# Designing a minibinder for an ANTAR domain-containing protein

The target is an ANTAR domain-containing protein from unclassified Bacteroidota.

Target sequence: METDEQIRQRIQQSQAVLEEGGTLEAVLRLLRQAGCSKTDSMRVVRSLKEVPLGEAKRIVHFSDAWQERRADDEHFHDELAQTFEGNAS

Starting binder sequence: SEVERRAYLKAVIQRLDSLMDAVEFVLLQTKSEKVKKRGEEVIKYAKYVKSLAKAGKESRETIEKELEKLKKLVEKLKEAMAEYAKANQ

Predicted structure:
Amino acid sequence: METDEQIRQRIQQSQAVLEEGGTLEAVLRLLRQAGCSKTDSMRVVRSLKEVPLGEAKRIVHFSDAWQERRADDEHFHDELAQTFEGNAS
Amino acid sequence: SEVERRAYLKAVIQRLDSLMDAVEFVLLQTKSEKVKKRGEEVIKYAKYVKSLAKAGKESRETIEKELEKLKKLVEKLKEAMAEYAKANQ
Repeated sequence: METDEQIRQRIQQSQAVLEEGGTLEAVLRLLRQAGCSKTDSMRVVRSLKEVPLGEAKRIVHFSDAWQERRADDEHFHDELAQTFEGNAS
Repeated sequence: SEVERRAYLKAVIQRLDSLMDAVEFVLLQTKSEKVKKRGEEVIKYAKYVKSLAKAGKESRETIEKELEKLKKLVEKLKEAMAEYAKANQ
């Protein structure tokens, strides 16, 4: 995971993309191209869109930018989330 | 063949990235120090196995042995998550 300072820089860069008329999908593609992990991309989206982490997760998971990982990501999420539901927050 | 070898290693890397992201998401949410410790152990070892796969110098047999060790760490993480969930019912 990137540091909080690194995430703040990602947020600032992403805000600039949106301000120039870019889409959230374009932001996600640029984050991935820059080497941002899927989980760190959720951290960026959480702050960028001011949504709970769970909603940021849904946005990133169902994006085109992460489509080819979707099956593997669902497998591991399901394996871990079933034992975790409802008590981590 | 070399094509099959490259395809195998690419699939391993993708699954490791998916596992690490799923674990990182748990770590963003958990308050359990034991879950944090086990999750960090999984991520550290997954990064090690990923580095072996990216270097491409190890046999499939060696990669599979390392993946089996990683699976055992994931089971310990799941045990810690289950313990925490029960303690907080």

All structures and binding effects described here are computational predictions, not experimental measurements.

## The end of helix 3 and the face of helix 1

Design 1 introduces E64D/L67M/Y84D into the starting binder. Y84 rests against target N87, while E64 and L67 make no lasting contact. Following these substitutions, the target is predicted to be bound better, and this design becomes the baseline for further changes. None of the new residues steadily touches the target, so the contacts do not explain the gain.

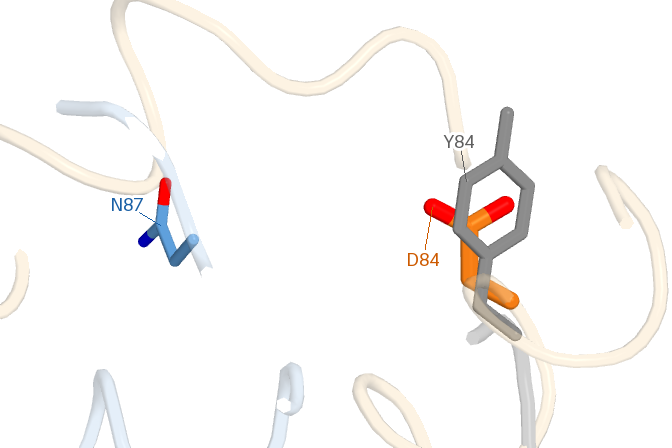
Binder Y84D beside target N87, with the old side chain gray, the new one orange and the target blue. In every panel, a dashed line is a polar contact in that particular model; the description keeps to bonds found in a majority of the models.

Design 2 makes A22L/E40N. Binder A22 lies against target F76, and E40 has no steady partner. According to the structural model, the pair greatly decreases binding, so the baseline stays. L22 also reaches target H77 and L80, but binder S18 and D21 lose contacts, suggesting that its bulk displaces helix 1.

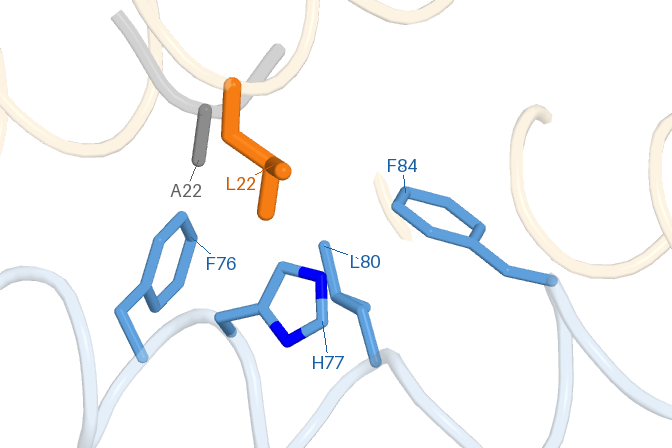
Binder A22L with target F76, H77, L80 and F84.

Design 3 makes E24H/F25E. Binder E24 touches target M1 and T39 near the similarly charged D40, while binder F25 covers target M42, L53 and K57. Predicted affinity is compromised, and the pair is dropped. H24 keeps its predecessor's packing, and E25 forms a salt bridge with target K57 but loses L53. The charge pair probably cannot repay the lost hydrophobic contact.

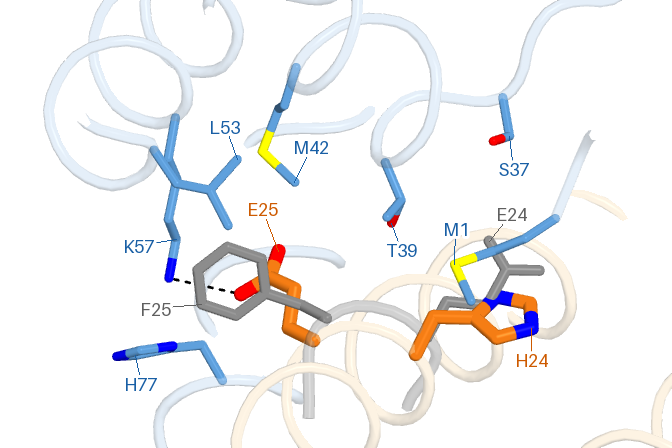
Binder E24H/F25E with target M1, T39, M42, L53 and K57.

Design 4 makes Q14I/A22I. Binder Q14 lies along target R69 and hydrogen-bonds to D72 and the E68 backbone; binder A22 meets target F76. The target is expected to be bound far worse than by the baseline, which stands. I14 cannot make those hydrogen bonds, and I22 extends to target H77 and L80, as leucine did. Lost bonds and crowding may both contribute.

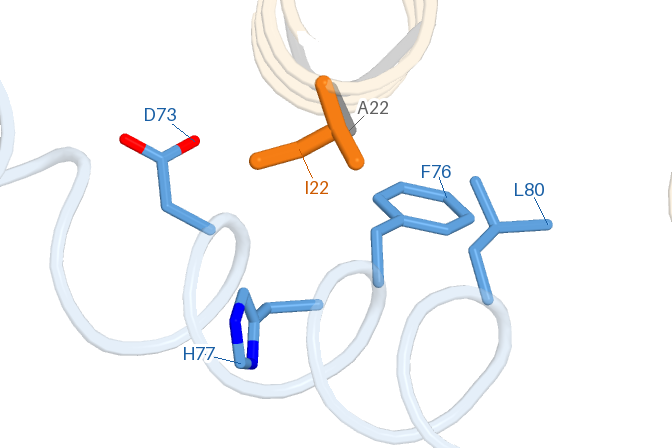
Binder A22I with target D73, F76, H77 and L80.

## Along the target's acidic helix

Design 5 makes S18D/M81Q. Binder S18 nestles against target D72, D73 and F76, hydrogen-bonding to R69 and D73; binder M81 contacts target L80 and F84. In the model, binding decreases sharply, and neither substitution is kept. No reliable bound arrangement emerges. Plausibly, D18 is repelled by the target's aspartates, or polar Q81 suits its hydrophobic partners poorly.

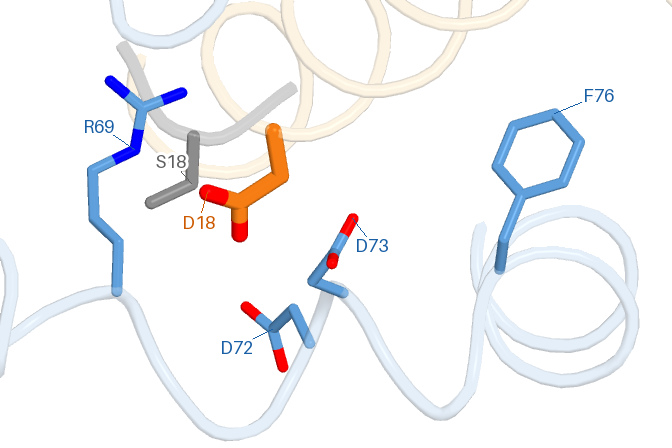
Binder S18D with target R69, D72, D73 and F76.

Design 6 makes R15H/K78Q. Binder R15 forms a salt bridge with target D72 and touches F76, while binder K78 pairs with target E79. Computed affinity is reduced, leaving the baseline in place. H15 still meets target F76, but both salt bridges vanish. Positive charge appears useful opposite this acidic helix.

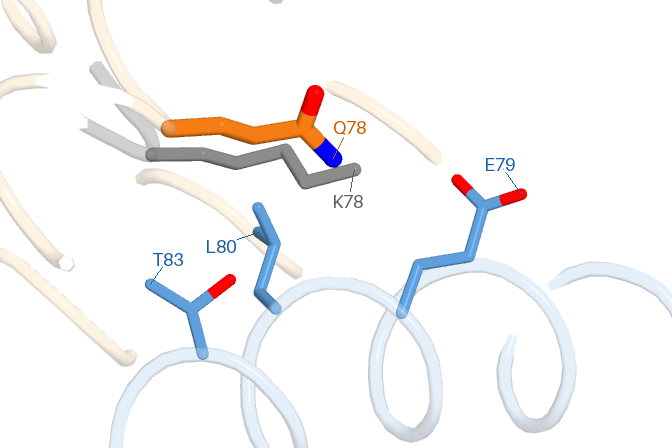
Binder K78Q with target E79, L80 and T83.

Design 7 makes S18N/A22G. Both original residues touch target F76, and the serine also bonds to target R69 and D73. Following this change, the target is predicted to be bound far worse, and the pair is discarded. The binder cannot be placed with confidence. Asparagine may be too large for the serine's space, while glycine removes a methyl group and tends to destabilize helices.

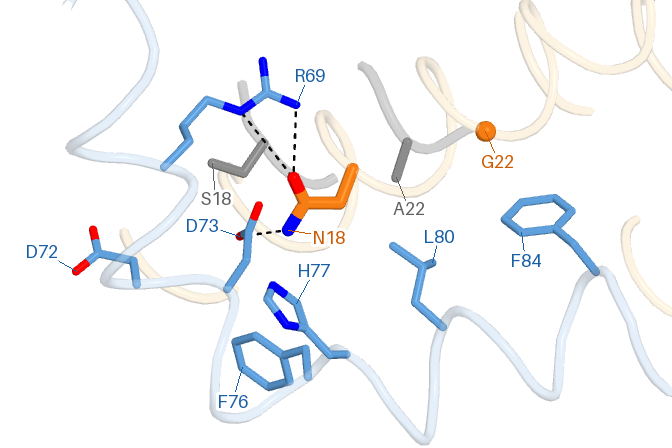
Binder S18N/A22G with target R69, D72, D73, F76 and L80.

Design 8 makes E24Q/L70A/V74F. Binder E24 touches target M1 and T39 near D40; binder L70 has no steady contact, and V74 only grazes target E79. According to the structural model, binding increases, making this the new baseline. Q24 retains target T39 without the charge repulsion, and F74 lies against target F76, E79 and L80. Either effect could account for the gain.

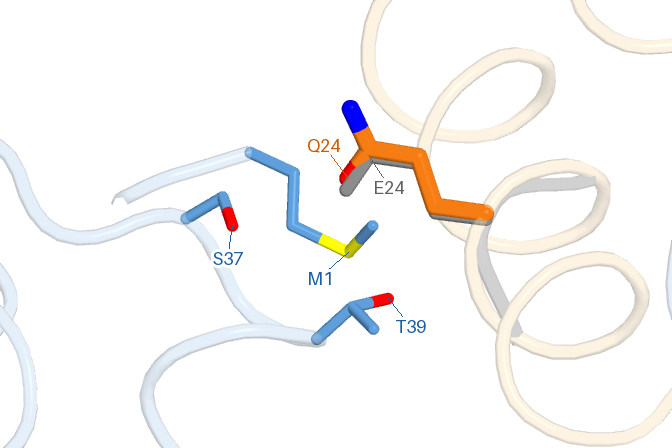
Binder E24Q with target M1, S37 and T39.

## The polar contacts around target R69

Design 9 makes Q14N/L19P/K86R. Binder Q14 engages target E68, R69 and D72; binder L19 meets target F76, and K86 brushes target N87. Predicted affinity is compromised, so design 8 remains the baseline. N14 and R86 have no lasting contacts, although P19 still touches target F76. Asparagine is probably too short to reach, and proline may distort helix 1.

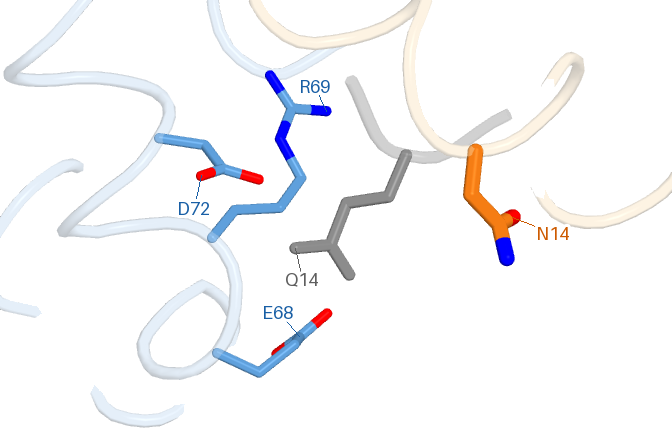
Binder Q14N with target E68, R69 and D72.

Design 10 makes D21E/A82D. Binder D21 hydrogen-bonds to target K38 and T39, including their backbone, and forms a salt bridge with R69. The binder's A82 backbone bonds to target N87. With these substitutions, the target is expected to be bound far worse, and neither is retained. The model yields no dependable complex. The longer glutamate may overshoot a closely fitted site, though D82 could also contribute.

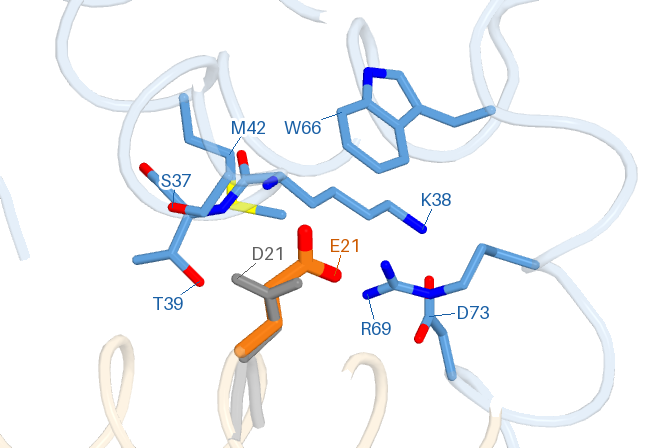
Binder D21E, laid onto the baseline pose, with target S37, K38, T39 and R69.

Design 11 makes D17A/V23I/F74Y. Binder D17 and V23 skim target R69 and L80, respectively; binder F74 contacts target F76, E79 and L80. Modelled binding decreases greatly, and the baseline holds. A17 and I23 remain marginal contacts, while Y74 keeps target F76 and L80 and hydrogen-bonds to E79. Binder K78 and A85 lose some packing, but the contacts do not readily explain so large a drop.

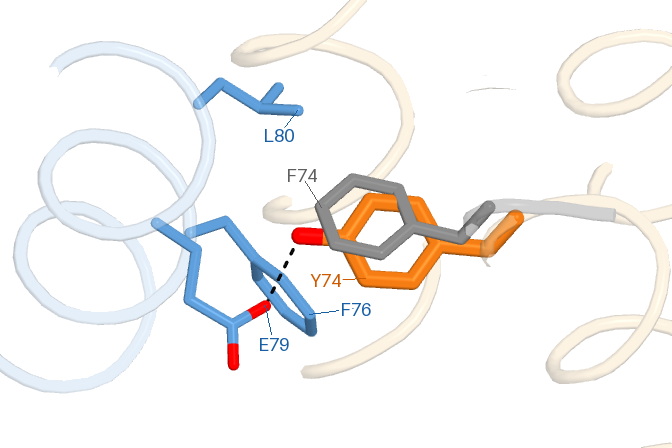
Binder F74Y with target F76, E79 and L80.

## The shared face of helices 1 and 3

Design 12 makes L19A/A85F. Binder L19 touches target F76, and binder A85 touches target N87. Predicted affinity is essentially unaltered, and the baseline is kept. A19 still meets target F76, and F85 adds target F84, but binder K78 loses its salt bridge. Both positions may be tolerant, or gains and losses may cancel.

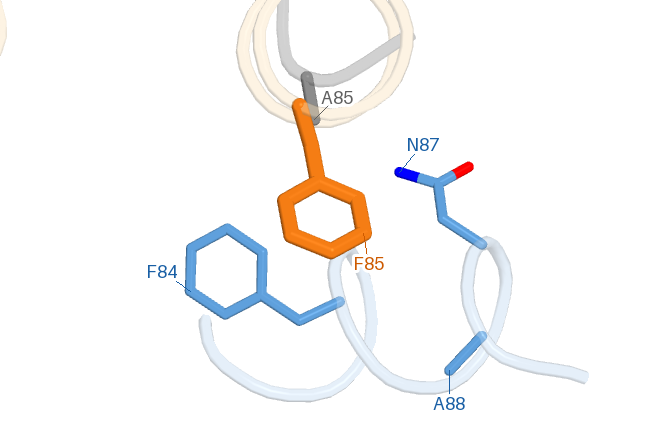
Binder A85F with target F84, N87 and A88.

Design 13 makes D17L/L28K/M81Y. Binder D17 brushes target R69; binder L28 lies against target M1, T39, R43 and L53; and binder M81 meets target L80 and F84. Following these substitutions, the target is predicted to be bound far worse, and all are dropped. No trustworthy pose remains. Lysine near target R43 may be repelled, and rigid tyrosine may not fit where methionine does.

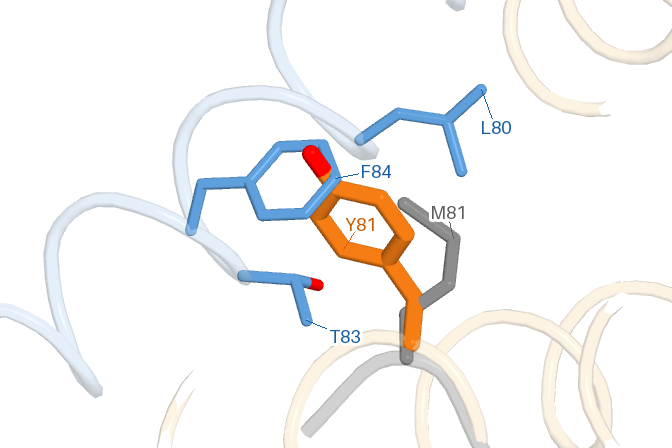
Binder M81Y, laid onto the baseline pose, with target L80, T83 and F84.

Design 14 makes S18D/D21N/A82E. Binder S18 bonds to target R69 and D73, binder D21 to target K38, T39 and R69, and the A82 backbone to target N87. According to the model, binding decreases steeply, so the baseline stays. The binder's placement is uncertain, but D18 again may clash with acidic neighbours, and neutral N21 cannot form a salt bridge.

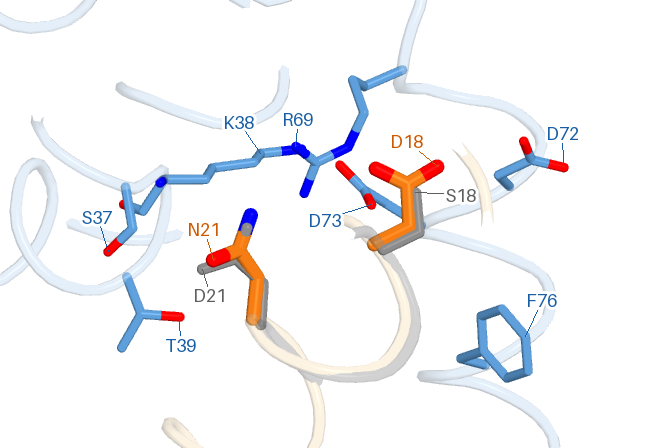
Binder S18D/D21N, laid onto the baseline pose, with target K38, T39, R69, D72 and D73.

Design 15 makes S18T/K78F/Q89A. Binder S18 sits among target R69, D72, D73 and F76; binder K78 pairs with target E79 and touches L80; and binder Q89 bonds to the target's N87 backbone. Computed affinity is severely compromised, and the design is set aside. Without a reliable pose, causes are tentative: threonine's extra methyl may crowd the site, and F78 and A89 give up polar side chains.

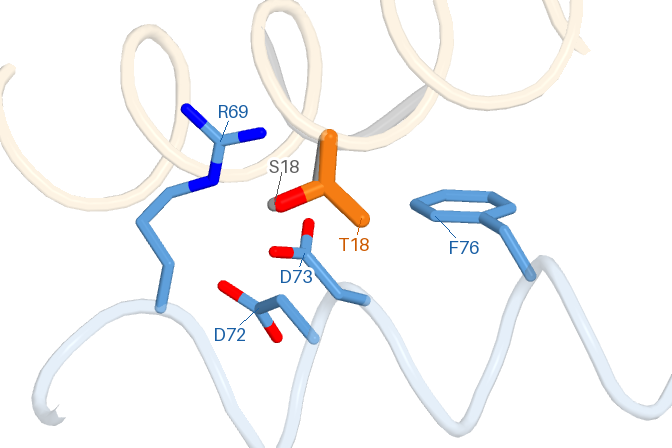
Binder S18T, laid onto the baseline pose, with target R69, D72, D73 and F76.

Design 16 makes F25Y/F74W. Binder F25 covers target M42, L53 and K57, while binder F74 contacts target F76, E79 and L80. Following this pair, the target is predicted to be bound better than by the baseline, and both are kept. Y25 preserves its partners, and W74 retains target F76 and L80 while hydrogen-bonding to E79. Binder R15 and V26 gain contact with target H75 and L80, respectively. Since Y74 makes a similar bond in design 11, fuller packing may matter more than that bond.

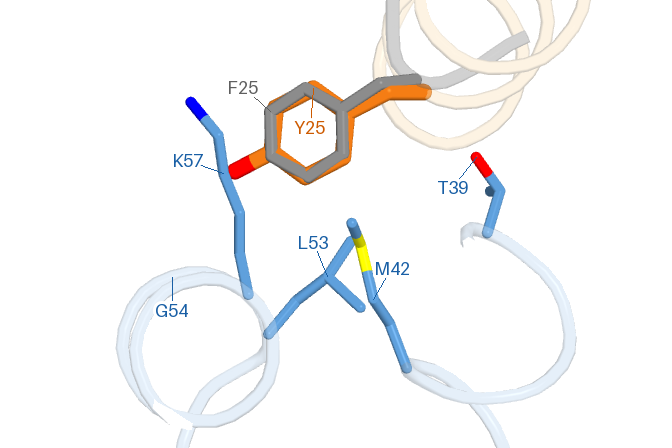
Binder F25Y with target T39, M42, L53, G54 and K57.

## The whole interface

Design 16 is the best overall, with far better predicted binding than the start. It accumulates the changes of designs 1, 8 and 16: E24Q/F25Y/E64D/L67M/L70A/V74W/Y84D.

Final binder sequence: SEVERRAYLKAVIQRLDSLMDAVQYVLLQTKSEKVKKRGEEVIKYAKYVKSLAKAGKESRETIDKEMEKAKKLWEKLKEAMAEDAKANQ

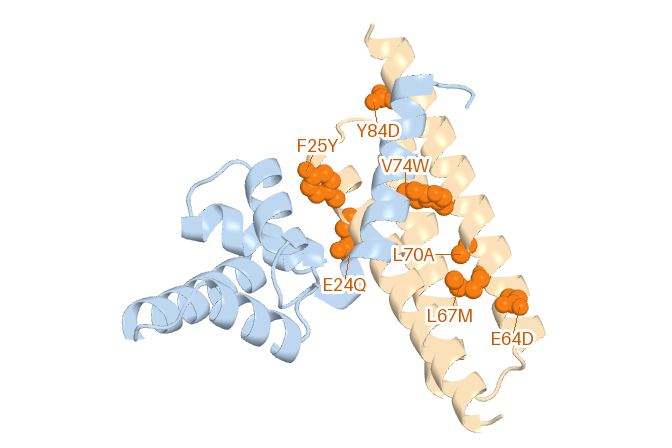
The final complex, with the target pale blue, the binder pale orange and side chains that differ from the start as orange spheres.

Because substitutions always come in groups, preferences at single positions are inferences. On binder helix 1, the predictions favor closely fitted polar residues: Q14 reaching target E68 and D72, small S18 between target R69 and D73, and D21 against target K38, T39 and R69. They also favor positive charges at binder 15 and 78, facing target D72 and E79, and neutral glutamine at binder 24.

For packing, they favor alanine at binder 22 against target F76, an aromatic ring at 25 and leucine at 28 around target L53, a large aromatic at 74 beside target F76 and L80, and methionine at 81 against target L80 and F84. They disfavor replacing binder Q14, S18 or D21, placing bulk or glycine at 22, putting proline in helix 1, and introducing charge at 25 or 28.